# Nanobody variants against a Eurotiales TUDOR domain protein

Target sequence: MPAFQTGQRVTYKPVGGRESHTSESVGVIRDVSTHNTTMTGRMVEASQEEPRYEIENEHTRKRSAVKESNILGPAE

Starting nanobody (VHH): QLQLVESGGGLVQAGGSLRLSCTASGSTYDMGWFRQGPGKEREFVAVILRSSGKTYYVDSVKGRFTISRDNAKNTLYLQMNSLKSEDTAVYYCAALRSKFGRFNYWGKGTRVTVSS

The two are predicted to dock like this:
């Protein structure tokens, strides 16, 4: 079951995992899928055990398809 | 199997305080609190990261709630101050098992009711 829902602002890392040195980003979840689907024009794998999130970066407006493990927490 | 057990919920008047606890049966990575109010979807409330200790809060509770953990007791806390009626919800403790995991482990929840 996905931990997050469409419309929520979250802090996430679009590149790398929780321990990467990349900067954190803030975005809004625009889609959540638990089934294989298309996000950002690409097929992504998703399941109930590994949901996939389309997140729109609030500064750049670019969308990324990320795993739940890339979402760190709520946005401040 | 990792087990998470919440406690500390109850009825409290607006403006009051409560402290929630969540005891884990083993080690965890990041831990957090979620809540689900009446007729609403579950929302992320607060998280504390294992490696850095950094915390994040949903804007509606920032400045009022404080998340903390005691690793020696495998216990997560949420200090809730200046409670408002909109804070009424079932509060869930959730955890990652590893740095690459997701919130796969959830408590059964503890009910918080804030009366005006």

The target was the hypervirulence associated protein TUDOR domain-containing protein from Eurotiales, possibly just one domain of it. All structures and binding effects here are computed predictions, not experimental findings. Numbering is sequential along each chain and follows no antibody scheme.

The site combined a nonpolar patch with several charged residues. Binder Phe34, Phe44 and Phe103 gathered around target Phe4, while binder Tyr56 lay against target Thr11 and Pro74. Binder Asp30, Lys54, Lys62 and Arg102 formed salt bridges with target Arg18, Glu24, Glu76 and Glu68, respectively. Each step was built on the running best, and its substitutions were kept only if the variant ranked higher.

## Step 1: S51R, Y56L

With the starting design as the baseline, S51R and Y56L raised predicted affinity. Binder Arg51 rested against target Glu19, where serine had made no lasting contact. Binder Leu56 gave up tyrosine's hydrogen bond to target Glu24 but kept Thr11 and Pro74 and added Leu72 and Gly73. Leucine plausibly suited this largely nonpolar strand surface, though either substitution could have supplied the gain. Both were kept.

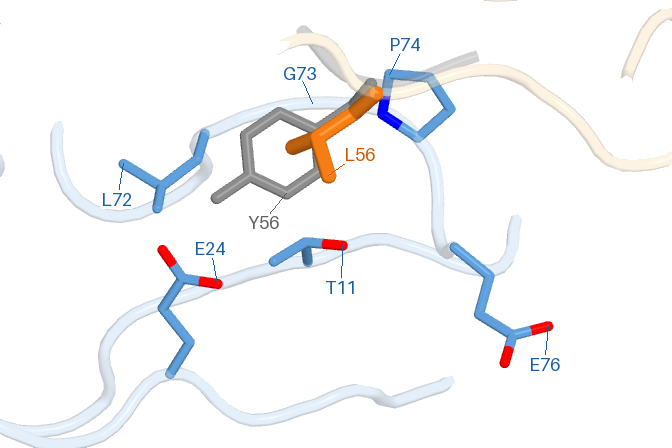
Y56L beside target Thr11, Glu24, Leu72 and Pro74, with the old side chain gray, the new one orange and target residues blue. These views use one predicted model apiece and draw its polar contacts as dashes; the text follows the consensus of the predictions, so the two can differ.

## Step 2: R51N, F100Y, F103W

R51N, F100Y and F103W yielded a binder predicted to be tighter. Binder Trp103 kept target Phe4, spread onto Ala3 and Glu68, and made a backbone hydrogen bond to Glu68, suggesting that the larger ring filled this spot better. Binder Asn51 added a hydrogen bond to target Glu19, while position 100 still only grazed target Ser69. All three were carried forward.

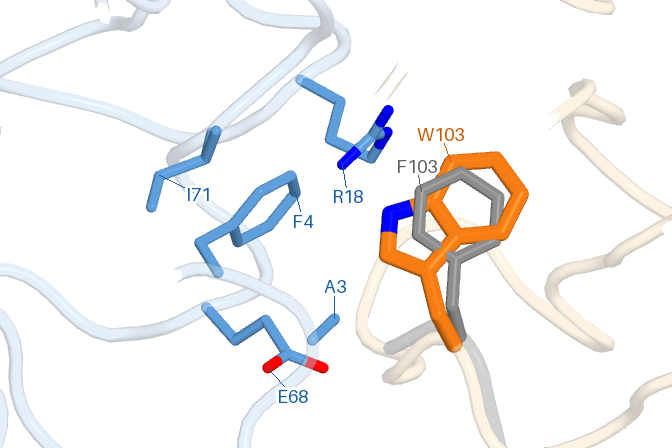
F103W with target Ala3, Phe4 and Glu68.

## Step 3: D30S, R102G

The modelled consequence of D30S and R102G was greatly weakened binding. Binder Ser30 lost the salt bridge to target Arg18. Binder Gly102 lost the one to target Glu68, along with arginine's hydrogen bonds to the Met1 and Glu49 backbones. Stripping charge pairs from separate parts of the site probably explained the drop, and the step 2 design stayed.

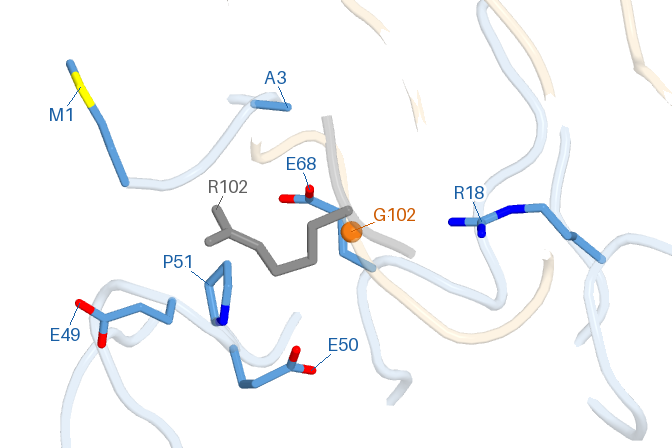
R102G with target Met1, Glu49, Pro51 and Glu68.

## Step 4: N51R, K99D

Against the running best, N51R and K99D raised computed affinity. Binder Lys99 had leaned on target Glu19, whereas Asp99 lay against Gly17 and Arg18 and hydrogen-bonded to the Arg18 and Glu19 backbones. A short carboxylate is well suited to accepting bonds from backbone NH groups.

Binder Arg51 bonded to target Glu19 through its backbone, and binder Ser52 and Leu49 also engaged that residue as binder Tyr29 lost its bond. The gain may have come from this whole rearrangement. The variant became the running best.

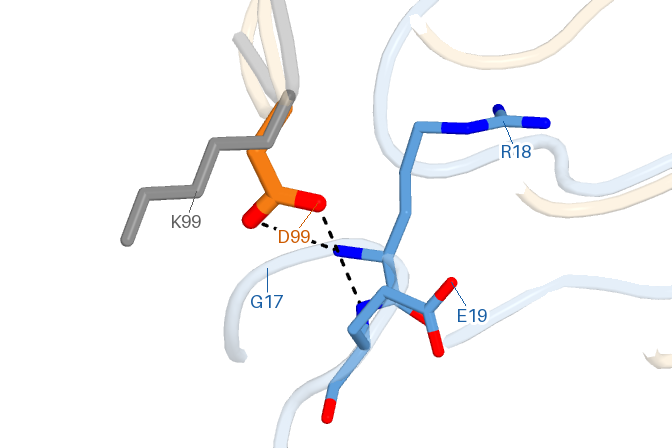
K99D with target Gly17, Arg18 and Glu19.

## Step 5: D30E, V47Y, R102Y

D30E, V47Y and R102Y gave a far looser binder in the prediction. No reliable pose emerged, so the new contacts were unknown. Binder Tyr102 could not supply arginine's charge to target Glu68, but the longer acid at 30 or the bulkier ring at 47 may also have hurt. The step 4 design remained the running best.

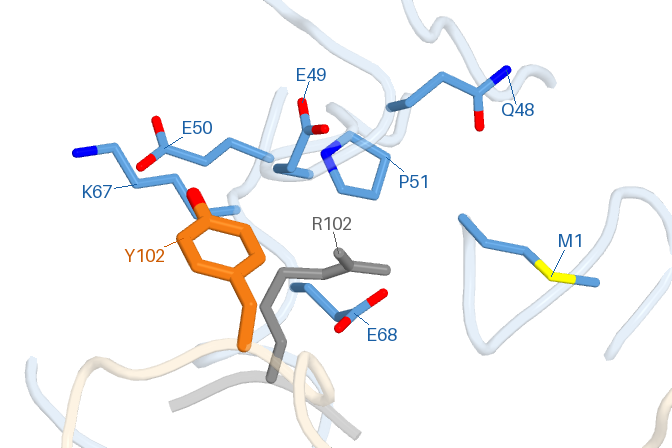
R102Y with target Glu49, Pro51 and Glu68.

## Step 6: D30Q, V47F, W103H

The predicted result of D30Q, V47F and W103H was much weaker binding. This variant could not be placed on the target with confidence either. It neutralized the binder's salt bridge partner for target Arg18 and shrank the ring that had covered target Ala3 and Phe4, both plausible costs.

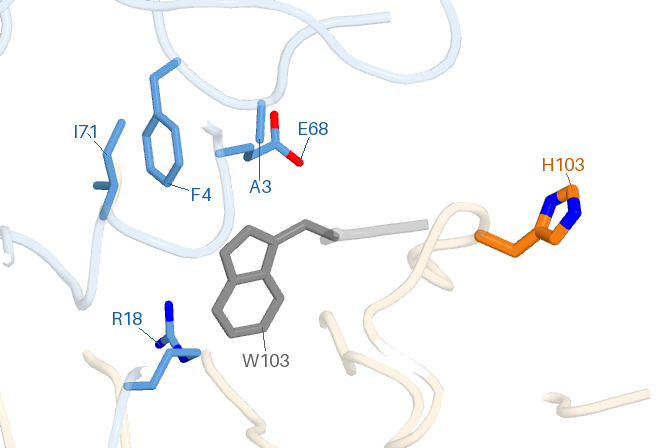
W103H laid onto the earlier design's pose, near target Ala3, Phe4 and Glu68.

## Step 7: R51K, S52H

Relative to the running best, R51K and S52H sharply lowered predicted affinity. Binder Lys51 reached the backbone of target Glu19, but His52 lost serine's hydrogen bonds to that residue, and binder Leu49 came away too. Since position 51 kept its charge, a poor fit for the bulkier histidine was a reasonable suspect, though it was not tested alone.

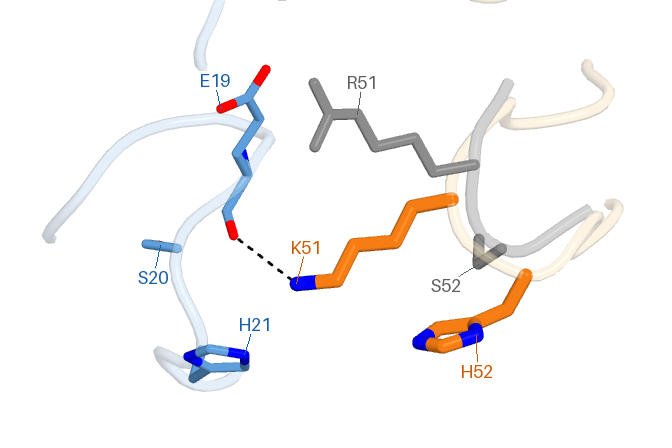
R51K and S52H with target Glu19, Ser20 and His21.

## Step 8: D30Q, R102N

D30Q and R102N yielded a binder expected to be looser. The salt bridges to target Arg18 and Glu68 disappeared, although binder Asn102 still touched Glu68 and bonded to the target Glu49 backbone. Those remnants, plus a new salt bridge from binder Arg51 to target Glu19, may have cushioned the loss.

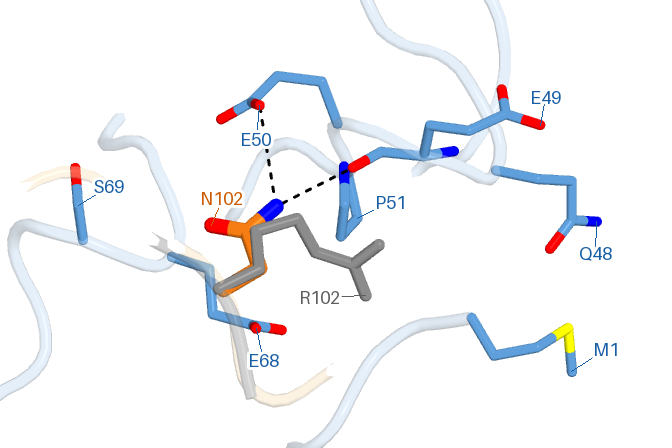
R102N with target Glu49, Pro51 and Glu68.

## Step 9: L96P, W103Y

The computed consequence of L96P and W103Y was severely weakened binding. Binder Pro96 hardly reached target Arg18, against which leucine had packed. Binder Tyr103 kept target Ala3 and the backbone bond to Glu68, but both it and binder Phe34 lost target Phe4. Proline, which lacks a backbone NH, may also have distorted the base of the binder loop.

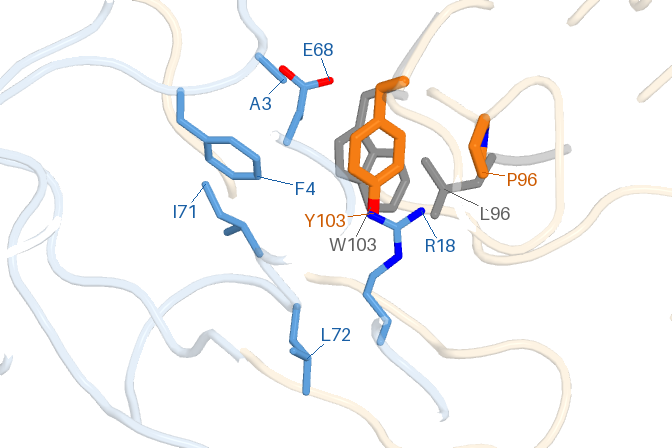
W103Y and L96P with target Ala3, Phe4, Arg18 and Glu68.

## Step 10: S52N, Y100W

Compared with the running best, S52N and Y100W greatly lowered modelled affinity. Binder Asn52 made none of serine's bonds to target Glu19, so polarity alone seemed insufficient there. Binder Trp100 left target Gly17 and only brushed Ser69, gaining little contact for its extra size.

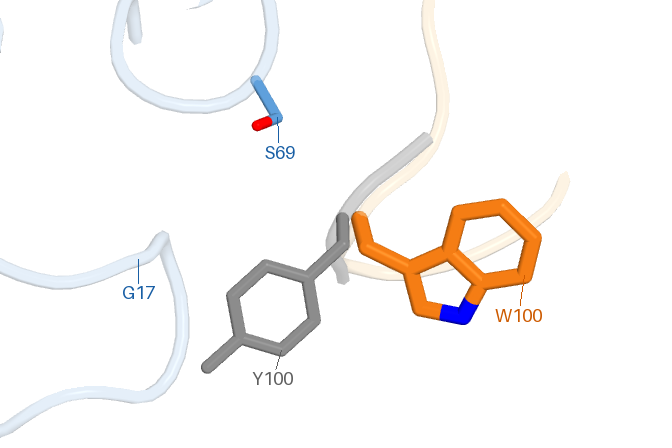
Y100W with target Gly17 and Ser69.

## Step 11: S52D, L56I

S52D and L56I produced a binder predicted to be far looser. Without a dependable pose, contacts could not explain why. Binder Asp52 might have repelled target Glu19, and the beta-branched Ile56 might have fitted target Thr11, Leu72 and Pro74 less well than leucine.

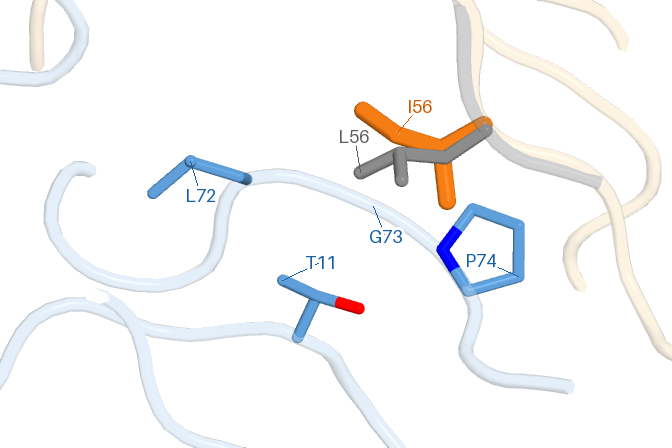
L56I laid onto the earlier design's pose, near target Thr11, Leu72 and Pro74.

## Step 12: L56Y, R102G

The expected effect of L56Y and R102G was much weaker binding. Binder Tyr56 regained its hydrogen bond to target Glu24 but lost Thr11 and Pro74. Binder Gly102 replaced arginine's entire network with a backbone bond to target Glu50. Binder contacts with target Gln5 and Gln8 also went, suggesting that the disturbance spread across the interface.

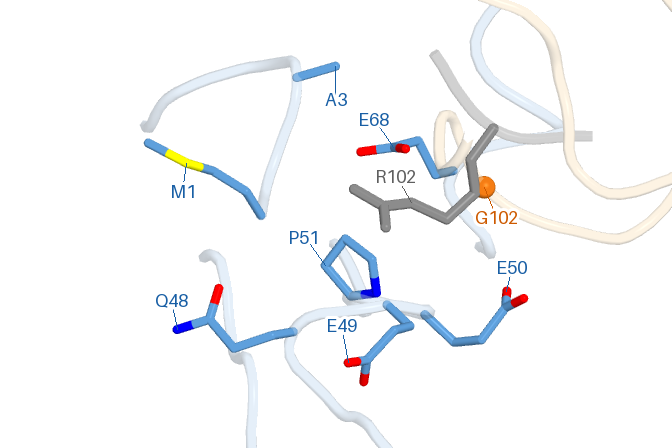
R102G with target Glu49, Glu50 and Glu68.

## Step 13: L96Y, D99L, R102E

With the running best as the baseline, L96Y, D99L and R102E lowered predicted affinity steeply. The binding geometry was too uncertain to read. On chemistry alone, the binder's Leu99 side chain could not accept hydrogen bonds from the target backbone, and Glu102 would have brought negative charge toward target Glu49 and Glu68.

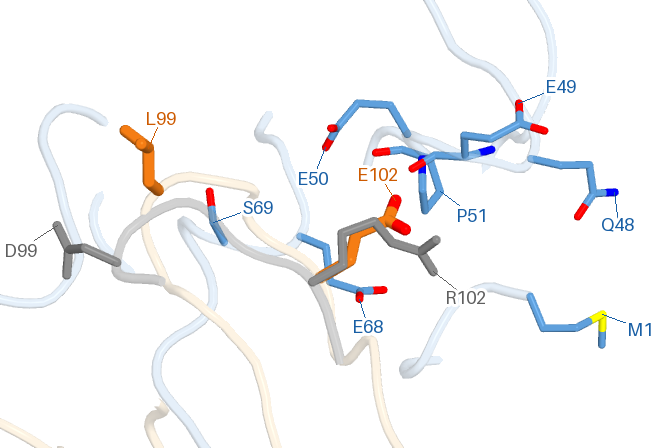
R102E and D99L laid onto the earlier design's pose, with target Glu49, Glu50 and Glu68.

## Step 14: R51S, L56Y, D99E

R51S, L56Y and D99E yielded a looser binder in the model. The first two reversed step 1, and binder Tyr56 traded target Leu72 for Glu24. Binder Glu99 kept a bond to the target Glu19 backbone but lost Gly17 and Arg18, and its charge sat close to Glu19's. Side-chain length therefore appeared to matter at 99, although the reversions may have accounted for the loss.

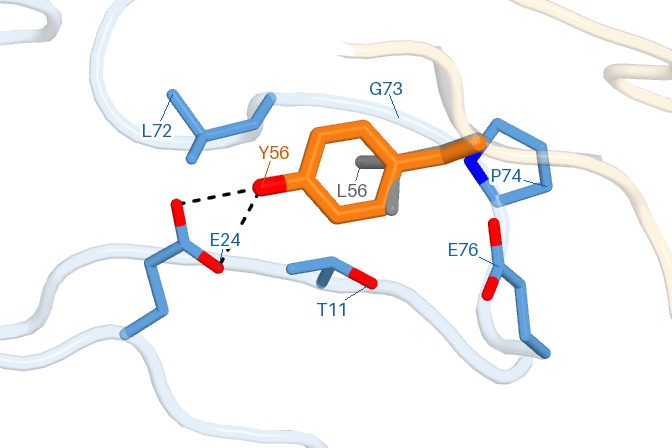
L56Y with target Thr11, Glu24, Leu72 and Pro74.

## Step 15: Y29R, D99Y

The predicted consequence of Y29R and D99Y was greatly weakened binding. Binder Arg29 formed a salt bridge with target Glu19, which tyrosine had only skimmed. However, binder Tyr99 found no stable contact, and binder Arg51 and Ser52 lost their backbone bonds to Glu19. The new charge pair apparently could not replace that hold on the loop.

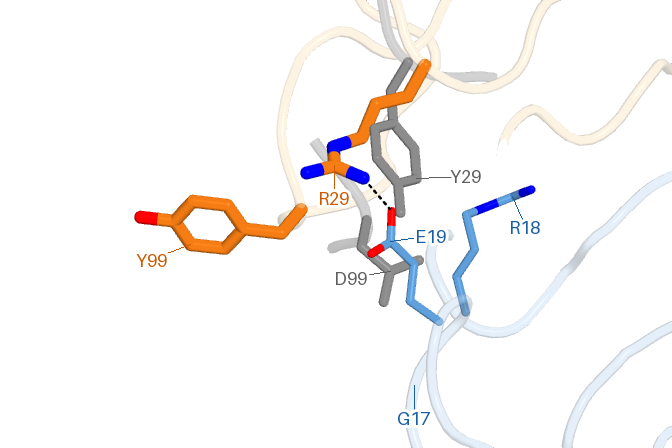
D99Y and Y29R with target Gly17, Arg18 and Glu19.

## Step 16: R51G, S52D

Against the running best, R51G and S52D sharply reduced computed affinity. Both binder positions let go of target Glu19, and binder Asp99 lost its bond to the target Arg18 backbone. Glycine's flexibility and repulsion between the new aspartate and Glu19 were both possible causes.

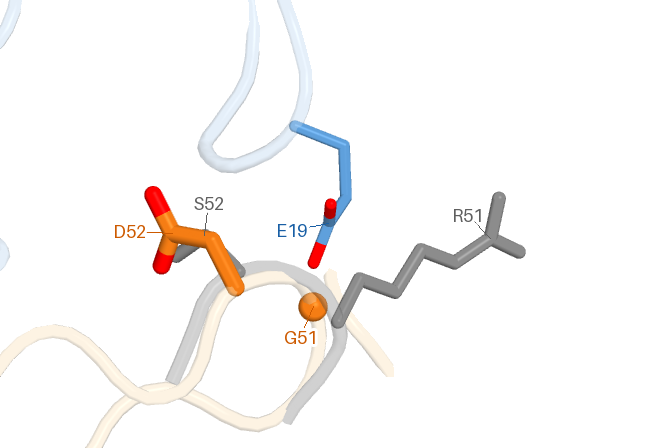
R51G and S52D with target Glu19.

## Step 17: Y100N, R102F

Y100N and R102F gave a binder modelled as far looser. Binder Phe102 still lay against target Pro51 and Glu68 but had no salt bridge or hydrogen bonds, suggesting that bulk was not enough. Binder Asn100 also left target Gly17, and neighboring Asp99 lost its hold on target Gly17 and Arg18.

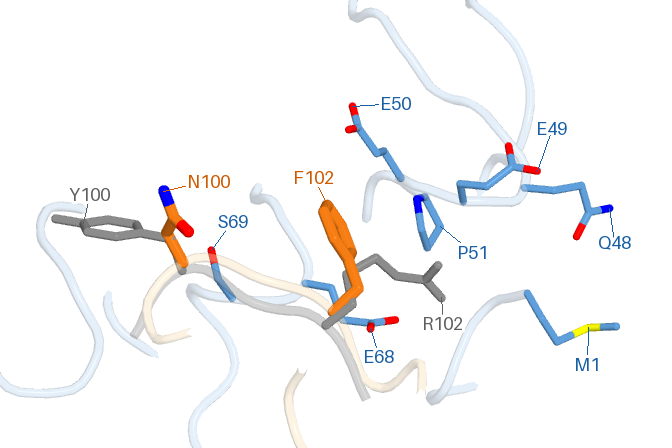
R102F and Y100N with target Glu50, Pro51, Glu68 and Ser69.

## Step 18: L49Y, Y100R, R102G

The computed result of L49Y, Y100R and R102G was much weaker binding. Binder residue 49 moved from target Glu19 to Leu72, Arg100 lost target Gly17, and Gly102 scarcely met target Glu68. An arginine two positions away did not take over the contacts of binder Arg102.

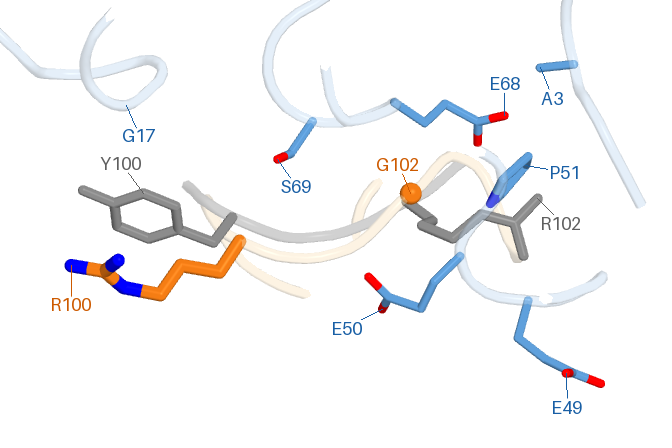
R102G and Y100R with target Gly17, Glu68 and Ser69.

## Step 19: R51L, L96W, Y100H

Relative to the running best, R51L, L96W and Y100H greatly lowered predicted affinity. Binder Leu51 preserved arginine's contacts with target Glu19, and Trp96 kept target Arg18 while adding Ser69. Binder His100, however, had no persistent contact, and Asp99 came away from target Gly17 and Arg18. The changes at 96 or 100 may have displaced the binder loop.

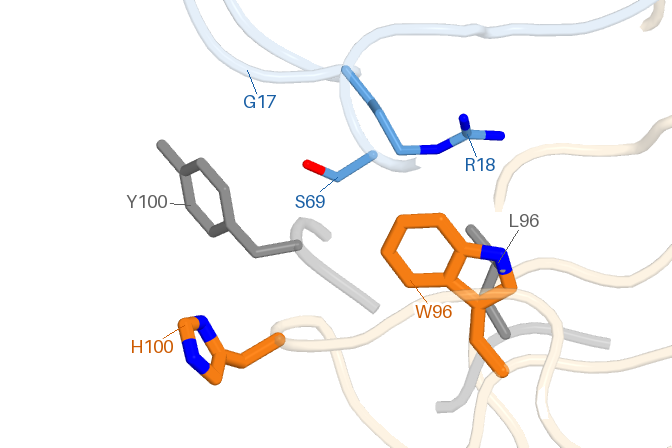
L96W and Y100H with target Gly17, Arg18 and Ser69.

## The best design

The step 4 design was best overall, with far better predicted binding than the start. It carried S51R, Y56L, K99D, F100Y and F103W, and its interface was modelled with confidence.

Final sequence: QLQLVESGGGLVQAGGSLRLSCTASGSTYDMGWFRQGPGKEREFVAVILRRSGKTLYVDSVKGRFTISRDNAKNTLYLQMNSLKSEDTAVYYCAALRSDYGRWNYWGKGTRVTVSS

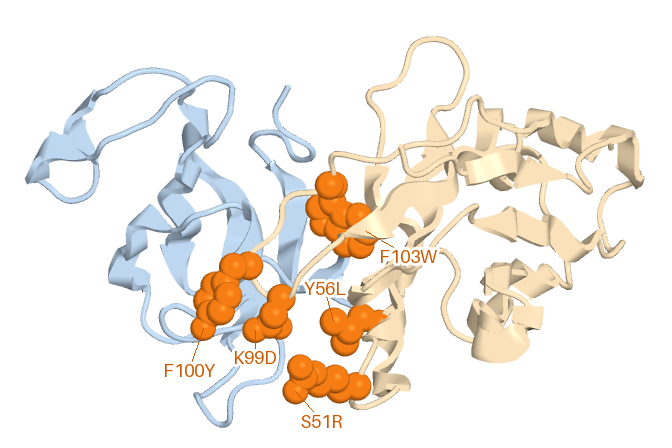
The whole final complex, with the target pale blue, the binder pale orange and side chains that differ from the start as orange spheres.

## What this target wants from a binder

Every step combined substitutions, so preferences at single positions are inferences.

At the target's Gly17 to Glu19 loop, the predictions favored short hydrogen-bonding side chains: binder Asp99 for the backbone and Ser52 for Glu19. Binder Asp30 and Leu96 held target Arg18, with binder Leu49, Arg51 and Tyr100 packing along the loop. Position 51 looked less specific, since both asparagine and arginine appeared in improved variants.

At the acidic patch around target Glu49 and Glu68, they favored binder Arg102, which combined positive charge, reach and hydrogen-bond donors. Every variant that replaced it ranked lower. On the nonpolar surface, they favored a large aromatic, binder Trp103, alongside Phe34 and Phe44 at target Phe4, and an aliphatic Leu56 against target Leu72 and Pro74. Binder Lys54 and Lys62 paired with target Glu24 and Glu76 but were never varied.

The predictions argued against larger or acidic residues at binder position 52, replacing Asp30, Leu96 or Asp99, shrinking Trp103, and putting aromatics at 47. Further changes to Tyr100 also appeared only in lower-ranked variants. New contacts did not pay off when the hydrogen bonds to the target's Gly17 to Glu19 loop were disrupted along the way.